Substitutions in a minibinder against a cupin protein

The target is a cupin domain-containing protein from Actinomycetota. Its site consists of an exposed strand near the N-terminus, a largely hydrophobic sheet face beside it, and nearby loops.

Target sequence: MGATLYELAPDAPETRMHMHFGAEEMFFVLSGRPLFRNQQGNEELAPGDFVFCPEGRAGLHTFSNPTEEPAQILAISAGSFPDVVAYPEHGYAWVATRDPDPELLARGGDPGIIARFEIPIE

Starting minibinder, 67 residues: DEFFDDEFFDGFEILRSNELTLDEFLELVYEIMKENGFSEEKYYKIVAVLKKASKKGIKFPVRRLVR

Backbone model:
Amino acid sequence: MGATLYELAPDAPETRMHMHFGAEEMFFVLSGRPLFRNQQGNEELAPGDFVFCPEGRAGLHTFSNPTEEPAQILAISAGSFPDVVAYPEHGYAWVATRDPDPELLARGGDPGIIARFEIPIE
Amino acid sequence: DEFFDDEFFDGFEILRSNELTLDEFLELVYEIMKENGFSEEKYYKIVAVLKKASKKGIKFPVRRLVR
């Protein structure tokens, strides 16, 4: 389980639309009016709004900020490593882990990336 | 490697502040919530969730996404 504060600048474009297969995410808007998009469409959010992104396709999502004000979003994730994160619009996925074997790392960090592979583009 | 920059935040420059301790992160969240009219009750519910999310000694990233 982890938490991150995201600040989207004014006019920030969409983050890459993605889904997690080993984690679920909750997003709580602290400030601004970010734009949330999932398979159901777009929704402008406001402070106090909450969205839940379950594991898999039901949690496929992206954020943007097509406004003149910054937006601040608290992200809280729960799940287990390794996680698989898929980007269907871009045709790839990767495997993320905590405390990875350094010889297996494709990318360092927390979590580290230990594999990347292609998936069908949507 | 270069592919992570392209893959996560296409069109963004990422400006990271230092990763925060739990106490620093909670203080920042408090100030933002106070500025945006949240009740203290709502803040304490967030605190409860964040304390469950944290293990001792972990850091909390702040990620600033700019055009």

The binder lays two helices over target L5, F28, L30, L74 and I76, pairs its second strand with the backbone of target L5, E7 and A9, and extends its N-terminal loop toward target R16 and W94. All structures and outcomes here are predicted from computer models of the complex, not measured. Each design is built on, and compared with, the best so far, called the incumbent.

1. I32V shortens a first-helix isoleucine that rests against target L30 and Q72. The design is far inferior by the score and cannot be placed reliably on the target. The missing methyl group may be needed to fill this hydrophobic patch.

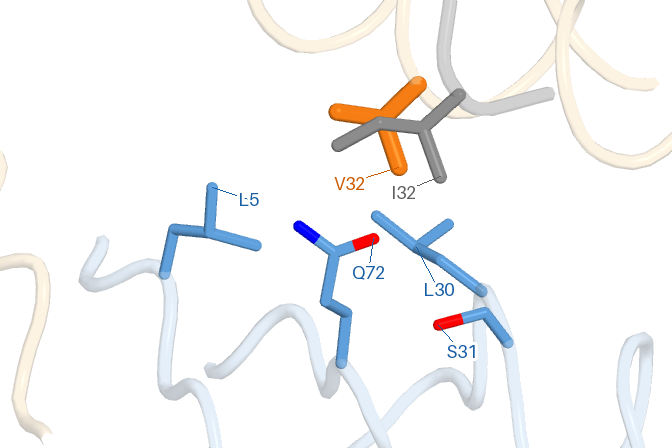
I32V, with the old side chain in gray, the new one in orange, and target L5, L30, S31 and Q72 in blue. Only one of the repeated predictions is pictured each time, with dashes for its possible hydrogen bonds; the discussion ignores those that don't recur across predictions.

2. K59D reverses the charge of a second-strand residue with no persistent target contact. The score is essentially unchanged. The aspartate grazes target M1 and R98, and the binder shifts, gaining contacts at target M1, G2 and L74 while losing some at A12, P13 and R16. These changes may offset each other.

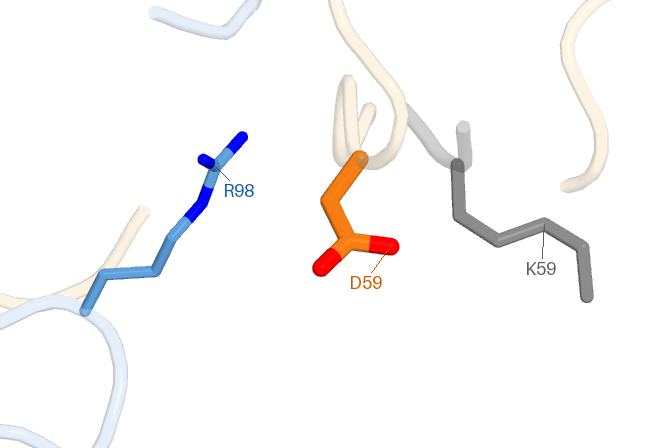
K59D near target R98, with the old binder superimposed on the new pose.

3. D1E, F3Y, N36L and L65A come together. Binder D1 brushes target A106, F3 touches target R116, and N36 meets target S31, while L65 lies against target L8 and makes backbone hydrogen bonds to E7 and A9. The modelled interface deteriorates sharply, and no dependable pose emerges. Lost leucine packing could contribute, but the four effects cannot be separated.

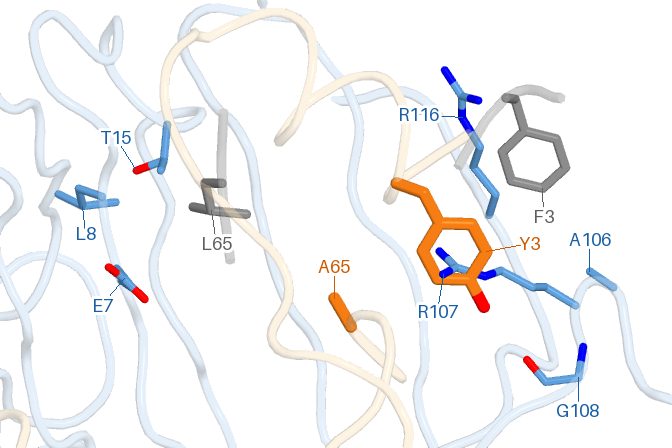
L65A and F3Y, overlaid on the earlier pose, with target residues including E7, L8, R107 and R116.

4. L28R replaces a first-helix leucine that touches target L5. The design is level with the incumbent. Arginine keeps that contact and adds a salt bridge to target E7, whose benefit may be cancelled by the cost of stripping water from the charges.

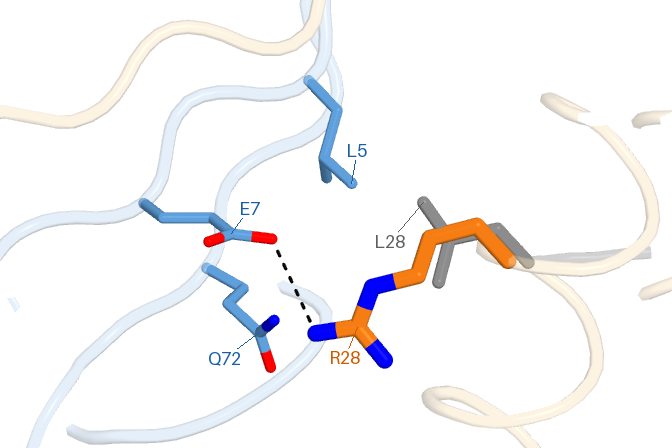
L28R with target L5, E7 and Q72.

5. D6Q neutralizes an N-terminal loop residue that lightly touches target R16. The score holds steady. Glutamine finds no lasting partner, suggesting that this side chain contributes little here.

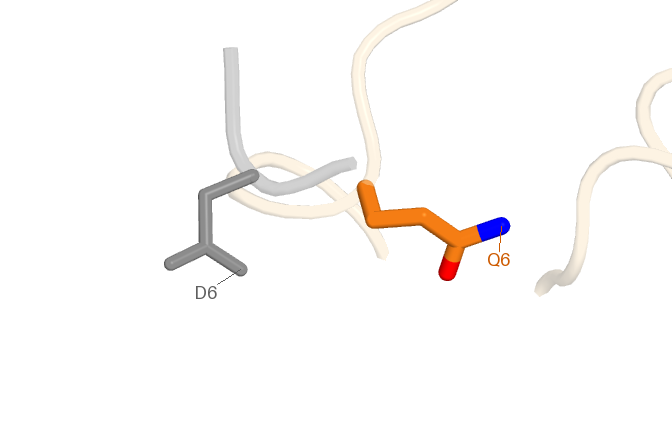
D6Q, with the old binder superimposed on the new pose.

6. F12Y adds a hydroxyl to a loop residue lying along target A12, P13, E14 and T15. The modelled interface neither improves nor deteriorates appreciably. In a shifted pose, tyrosine touches target P13 and hydrogen bonds to the E14 backbone, apparently an even trade for broader packing.

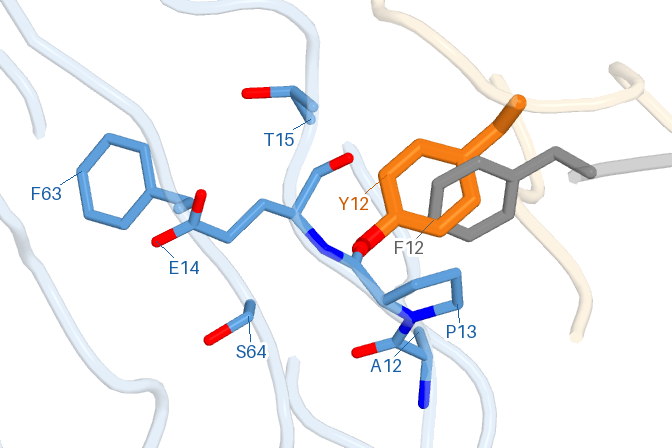
F12Y beside target A12, P13, E14 and T15.

7. This design combines F3Y, D6Q, L28R and P61E. Binder F3, D6 and L28 meet target R116, R16 (lightly) and L5, respectively, while second-strand P61 touches target T4 and bonds to the L5 backbone. The design is superior by the score, and all four substitutions carry forward. Y3 grazes target W94, Q6 has no steady partner, and R28 bridges to target E7. E61 keeps proline's contacts, and both it and binder K59 gain backbone bonds to target A3. Unlike proline, glutamate has a backbone NH to donate, so longer strand pairing is a plausible cause, although P61E is not tested alone.

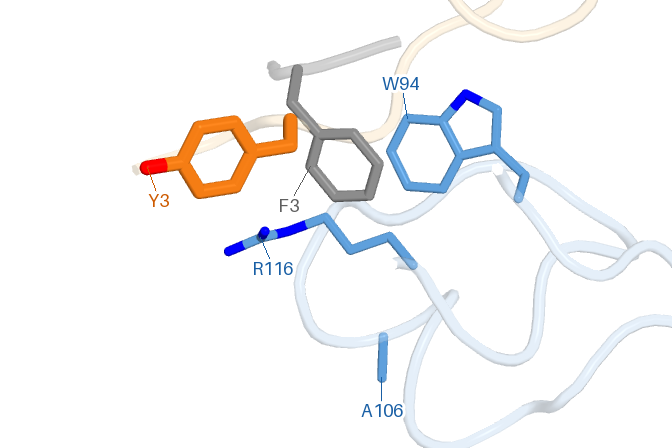
F3Y with target W94, A106 and R116.

8. I32R puts a charge where the incumbent's isoleucine nestles among target L5, L30 and Q72. The modelled interface deteriorates greatly. Arginine hydrogen bonds to target Q72 but loses both leucines. Together with the valine result, this suggests that the position needs both hydrophobicity and sufficient size.

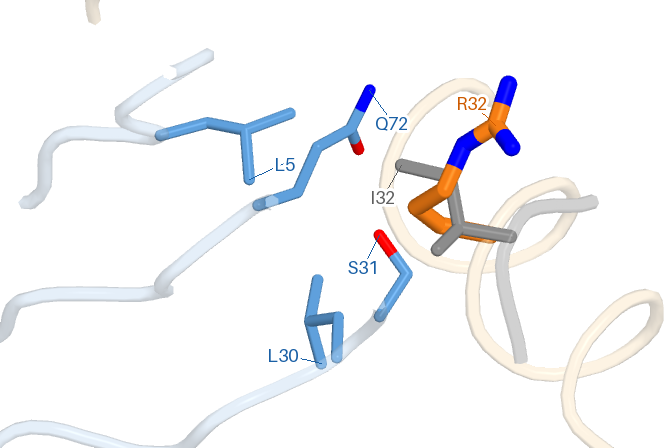
I32R with target L5, L30, S31 and Q72.

9. R28N, R64Q, L65P and R67W are made together. Binder R28 touches target L5 and, like R64, forms a salt bridge with target E7. L65 contacts target Y6 and L8 and pairs with E7 and A9, while R67 skims target D11 and P13. By the score, the result is inferior. W67 settles against target L8 and P13, but both salt bridges vanish, and P65 retains only its contact with target L8. Proline probably interrupts the strand pairing, though the other substitutions may share the cost.

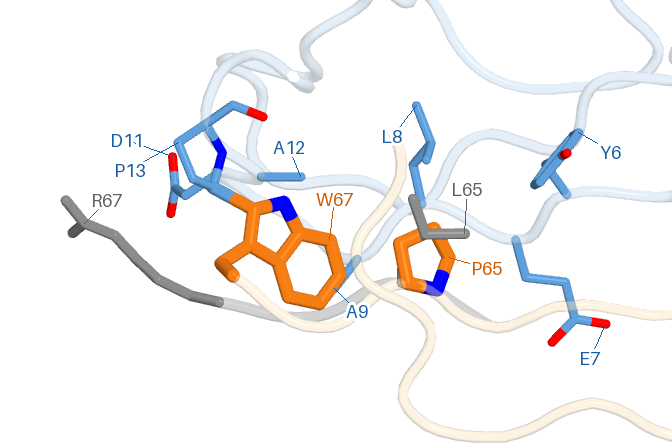
L65P and R67W with target residues including E7, L8, A9 and P13.

10. I58A trims a loop residue that sits against target M1 and G2, just before the binder's second strand. The modelled interface improves, making this the incumbent. Alanine keeps both contacts, and binder K56 now reaches target M1. A smaller side chain may let the loop settle more comfortably.

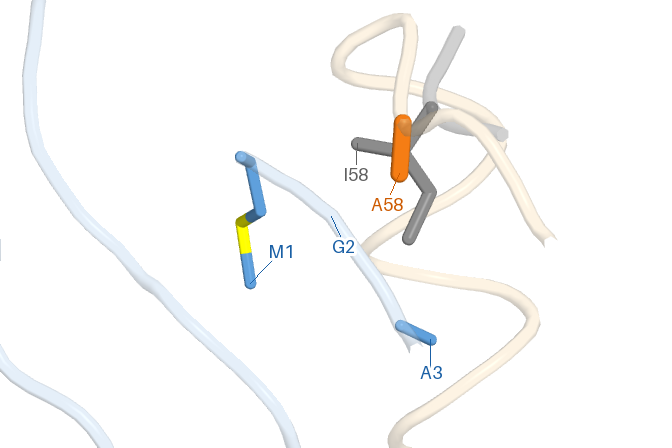
I58A with target M1, G2 and A3.

11. R64K exchanges the second-strand arginine that leans on target E7 and forms a salt bridge with it. The two designs score about equally. Lysine keeps the contact without the bridge, so that particular bond appears dispensable when the positive charge remains.

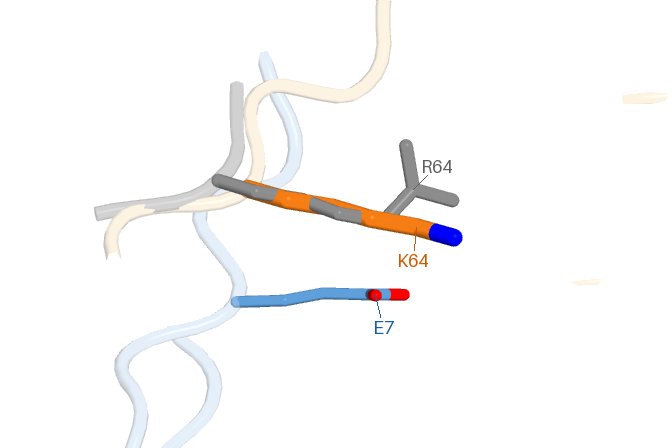
R64K beside target E7.

12. F25W enlarges a first-helix ring seated among target A3, T4, L5 and L74. This design is inferior by the score. Tryptophan loses target L5, the binder shifts, and its residues A53, K56 and A58 part from target M1. The larger ring probably fits poorly, and new polar contacts elsewhere do not compensate.

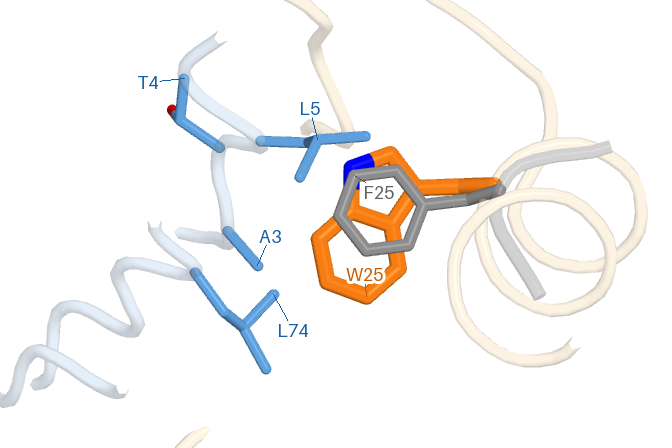
F25W among target A3, T4, L5 and L74.

13. R64F places an aromatic ring where arginine pairs with target E7. The modelled interface deteriorates. Phenylalanine still touches that glutamate, while binder A58 loses target G2. Since lysine is tolerated without a salt bridge, the likely problem is a nonpolar group replacing a positive one beside the acid.

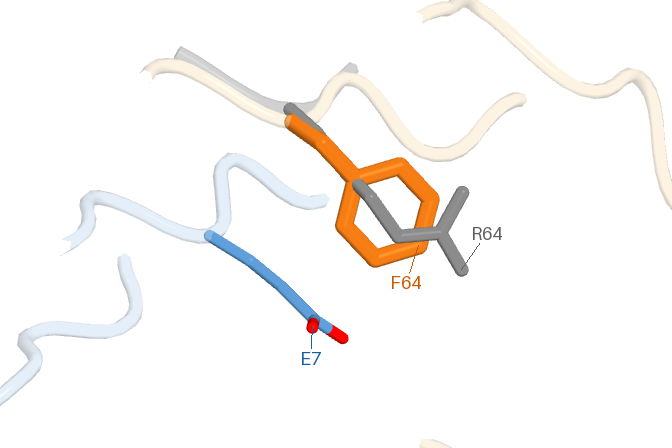
R64F beside target E7.

14. E13M, F25E, R63K and L65E form the next design. Binder E13 grazes target T15, and F25 sits among target A3, T4, L5 and L74. R63 and L65 join in the strand pairing, the former touching target T4 and Y6 and the latter target L8 and T15. The design is far inferior by the score, with no trustworthy placement. Putting charges at two hydrophobic contacts is a likely cause, though neither substitution is isolated.

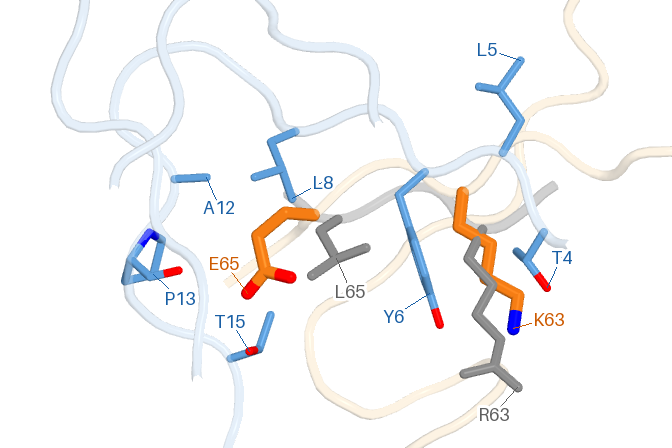
L65E and R63K with target residues including T4, Y6, L8 and T15.

15. F9A, D10E, F12A and R63V alter three loop positions and one strand position. Binder F9 skims target R16, D10 rests on it, and F12 grazes target P13. R63 lies across target T4 and Y6, hydrogen bonding to the latter. The score stays about the same, so nothing carries forward. In a shifted pose, the three new loop residues make little or no contact, while V63 preserves the packing and backbone bonds. The two phenylalanines seem nonessential, but opposing effects could be hidden in the group.

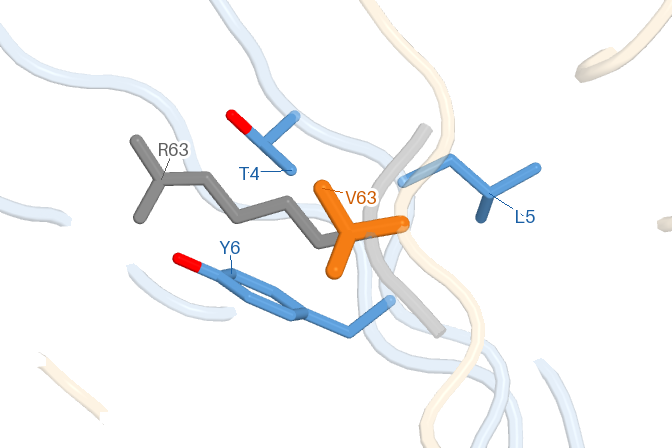
R63V with target T4, L5 and Y6.

16. G57A adds a methyl group in the loop after the second helix, where glycine only brushes target M1. The modelled interface deteriorates severely. Alanine has no stable contact, the pose moves, and binder K56 and A58 lose target M1 and G2, respectively. Glycine may permit a backbone turn that alanine strains.

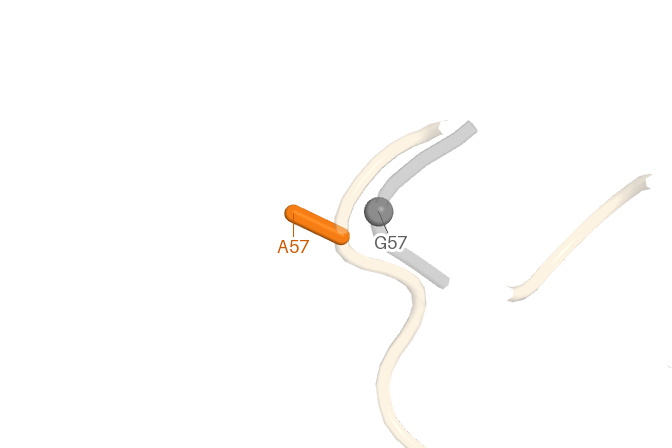
G57A in the binder loop.

17. R63V is now made alone, replacing the arginine that touches target T4 and Y6 and hydrogen bonds to Y6. The design is superior by the score and becomes the incumbent. Valine gives up that bond but keeps the packing and the backbone bonds to target L5 and E7. As the pose shifts, binder F9 and F12 gain contacts with target P13 and D11. Valine's preference for strands may explain the gain, which the loop substitutions in design 15 apparently mask.

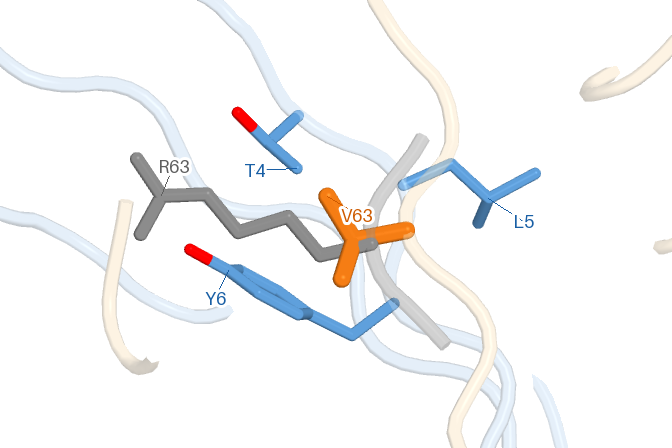
R63V alongside target T4, L5 and Y6.

18. F25H, A58S, V63A and R67H are introduced together. Binder F25 contacts target A3, T4, L5 and L74, and A58 meets target M1 and G2. V63 covers target T4 and Y6, while R67 grazes target A9 and D11. By the score this design is far inferior, and its pose is too uncertain to assign contacts. A more polar ring at position 25 and a poorer strand former at 63 could both contribute.

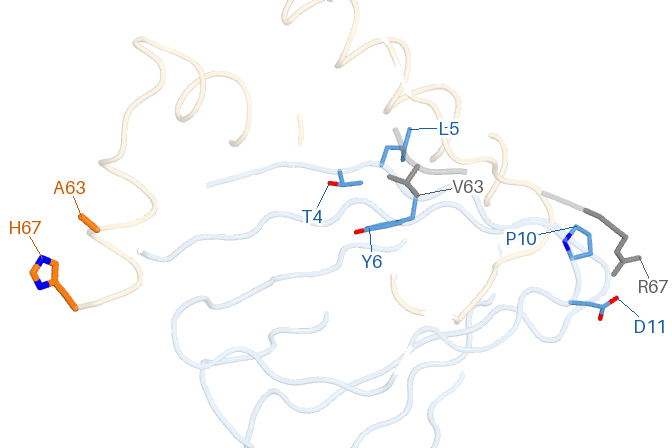
V63A and R67H, overlaid on the earlier pose, with target T4, L5, Y6, P10 and D11.

Design 17 is the best overall, carrying F3Y, D6Q, L28R, I58A, P61E and R63V. It is far superior to the start by the score, and its interface is predicted with confidence.

Final sequence: DEYFDQEFFDGFEILRSNELTLDEFLERVYEIMKENGFSEEKYYKIVAVLKKASKKGAKFEVVRLVR

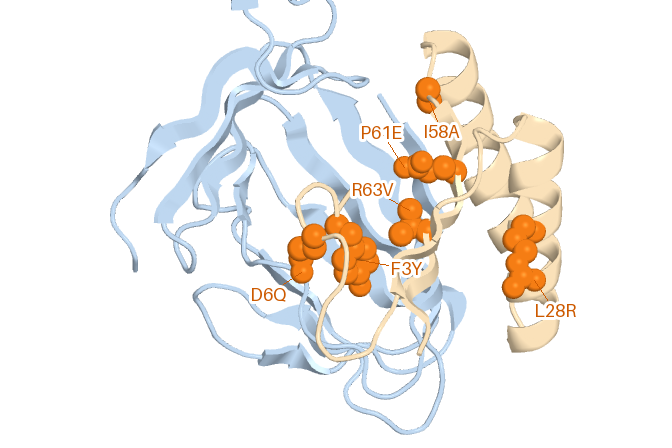
The final complex, with the target in pale blue, the binder in pale orange, and side chains that differ from the start as orange spheres.

The predictions favor a binder whose residues 59 to 65 pair with the target backbone from A3 to A9. That strand does best without proline, with valine at 63, leucine at 65, and a positive side chain at 64 beside target E7. The loop leading into it favors glycine at 57 and alanine over isoleucine at 58.

On the sheet face, the models favor closely fitted hydrophobic groups: phenylalanine at binder position 25 against target L5 and L74, and isoleucine at 32 against target L5 and L30. Binder M33, F38, I46 and L50 extend this surface but are untested. The binder's N-terminal loop seems more adaptable, ending with D5 bridging to target R16, R107 and R116. The predictions argue against resizing or charging the anchors at 25 and 32, disrupting the strand pairing, or assuming that an extra side-chain hydrogen bond or salt bridge will help by itself.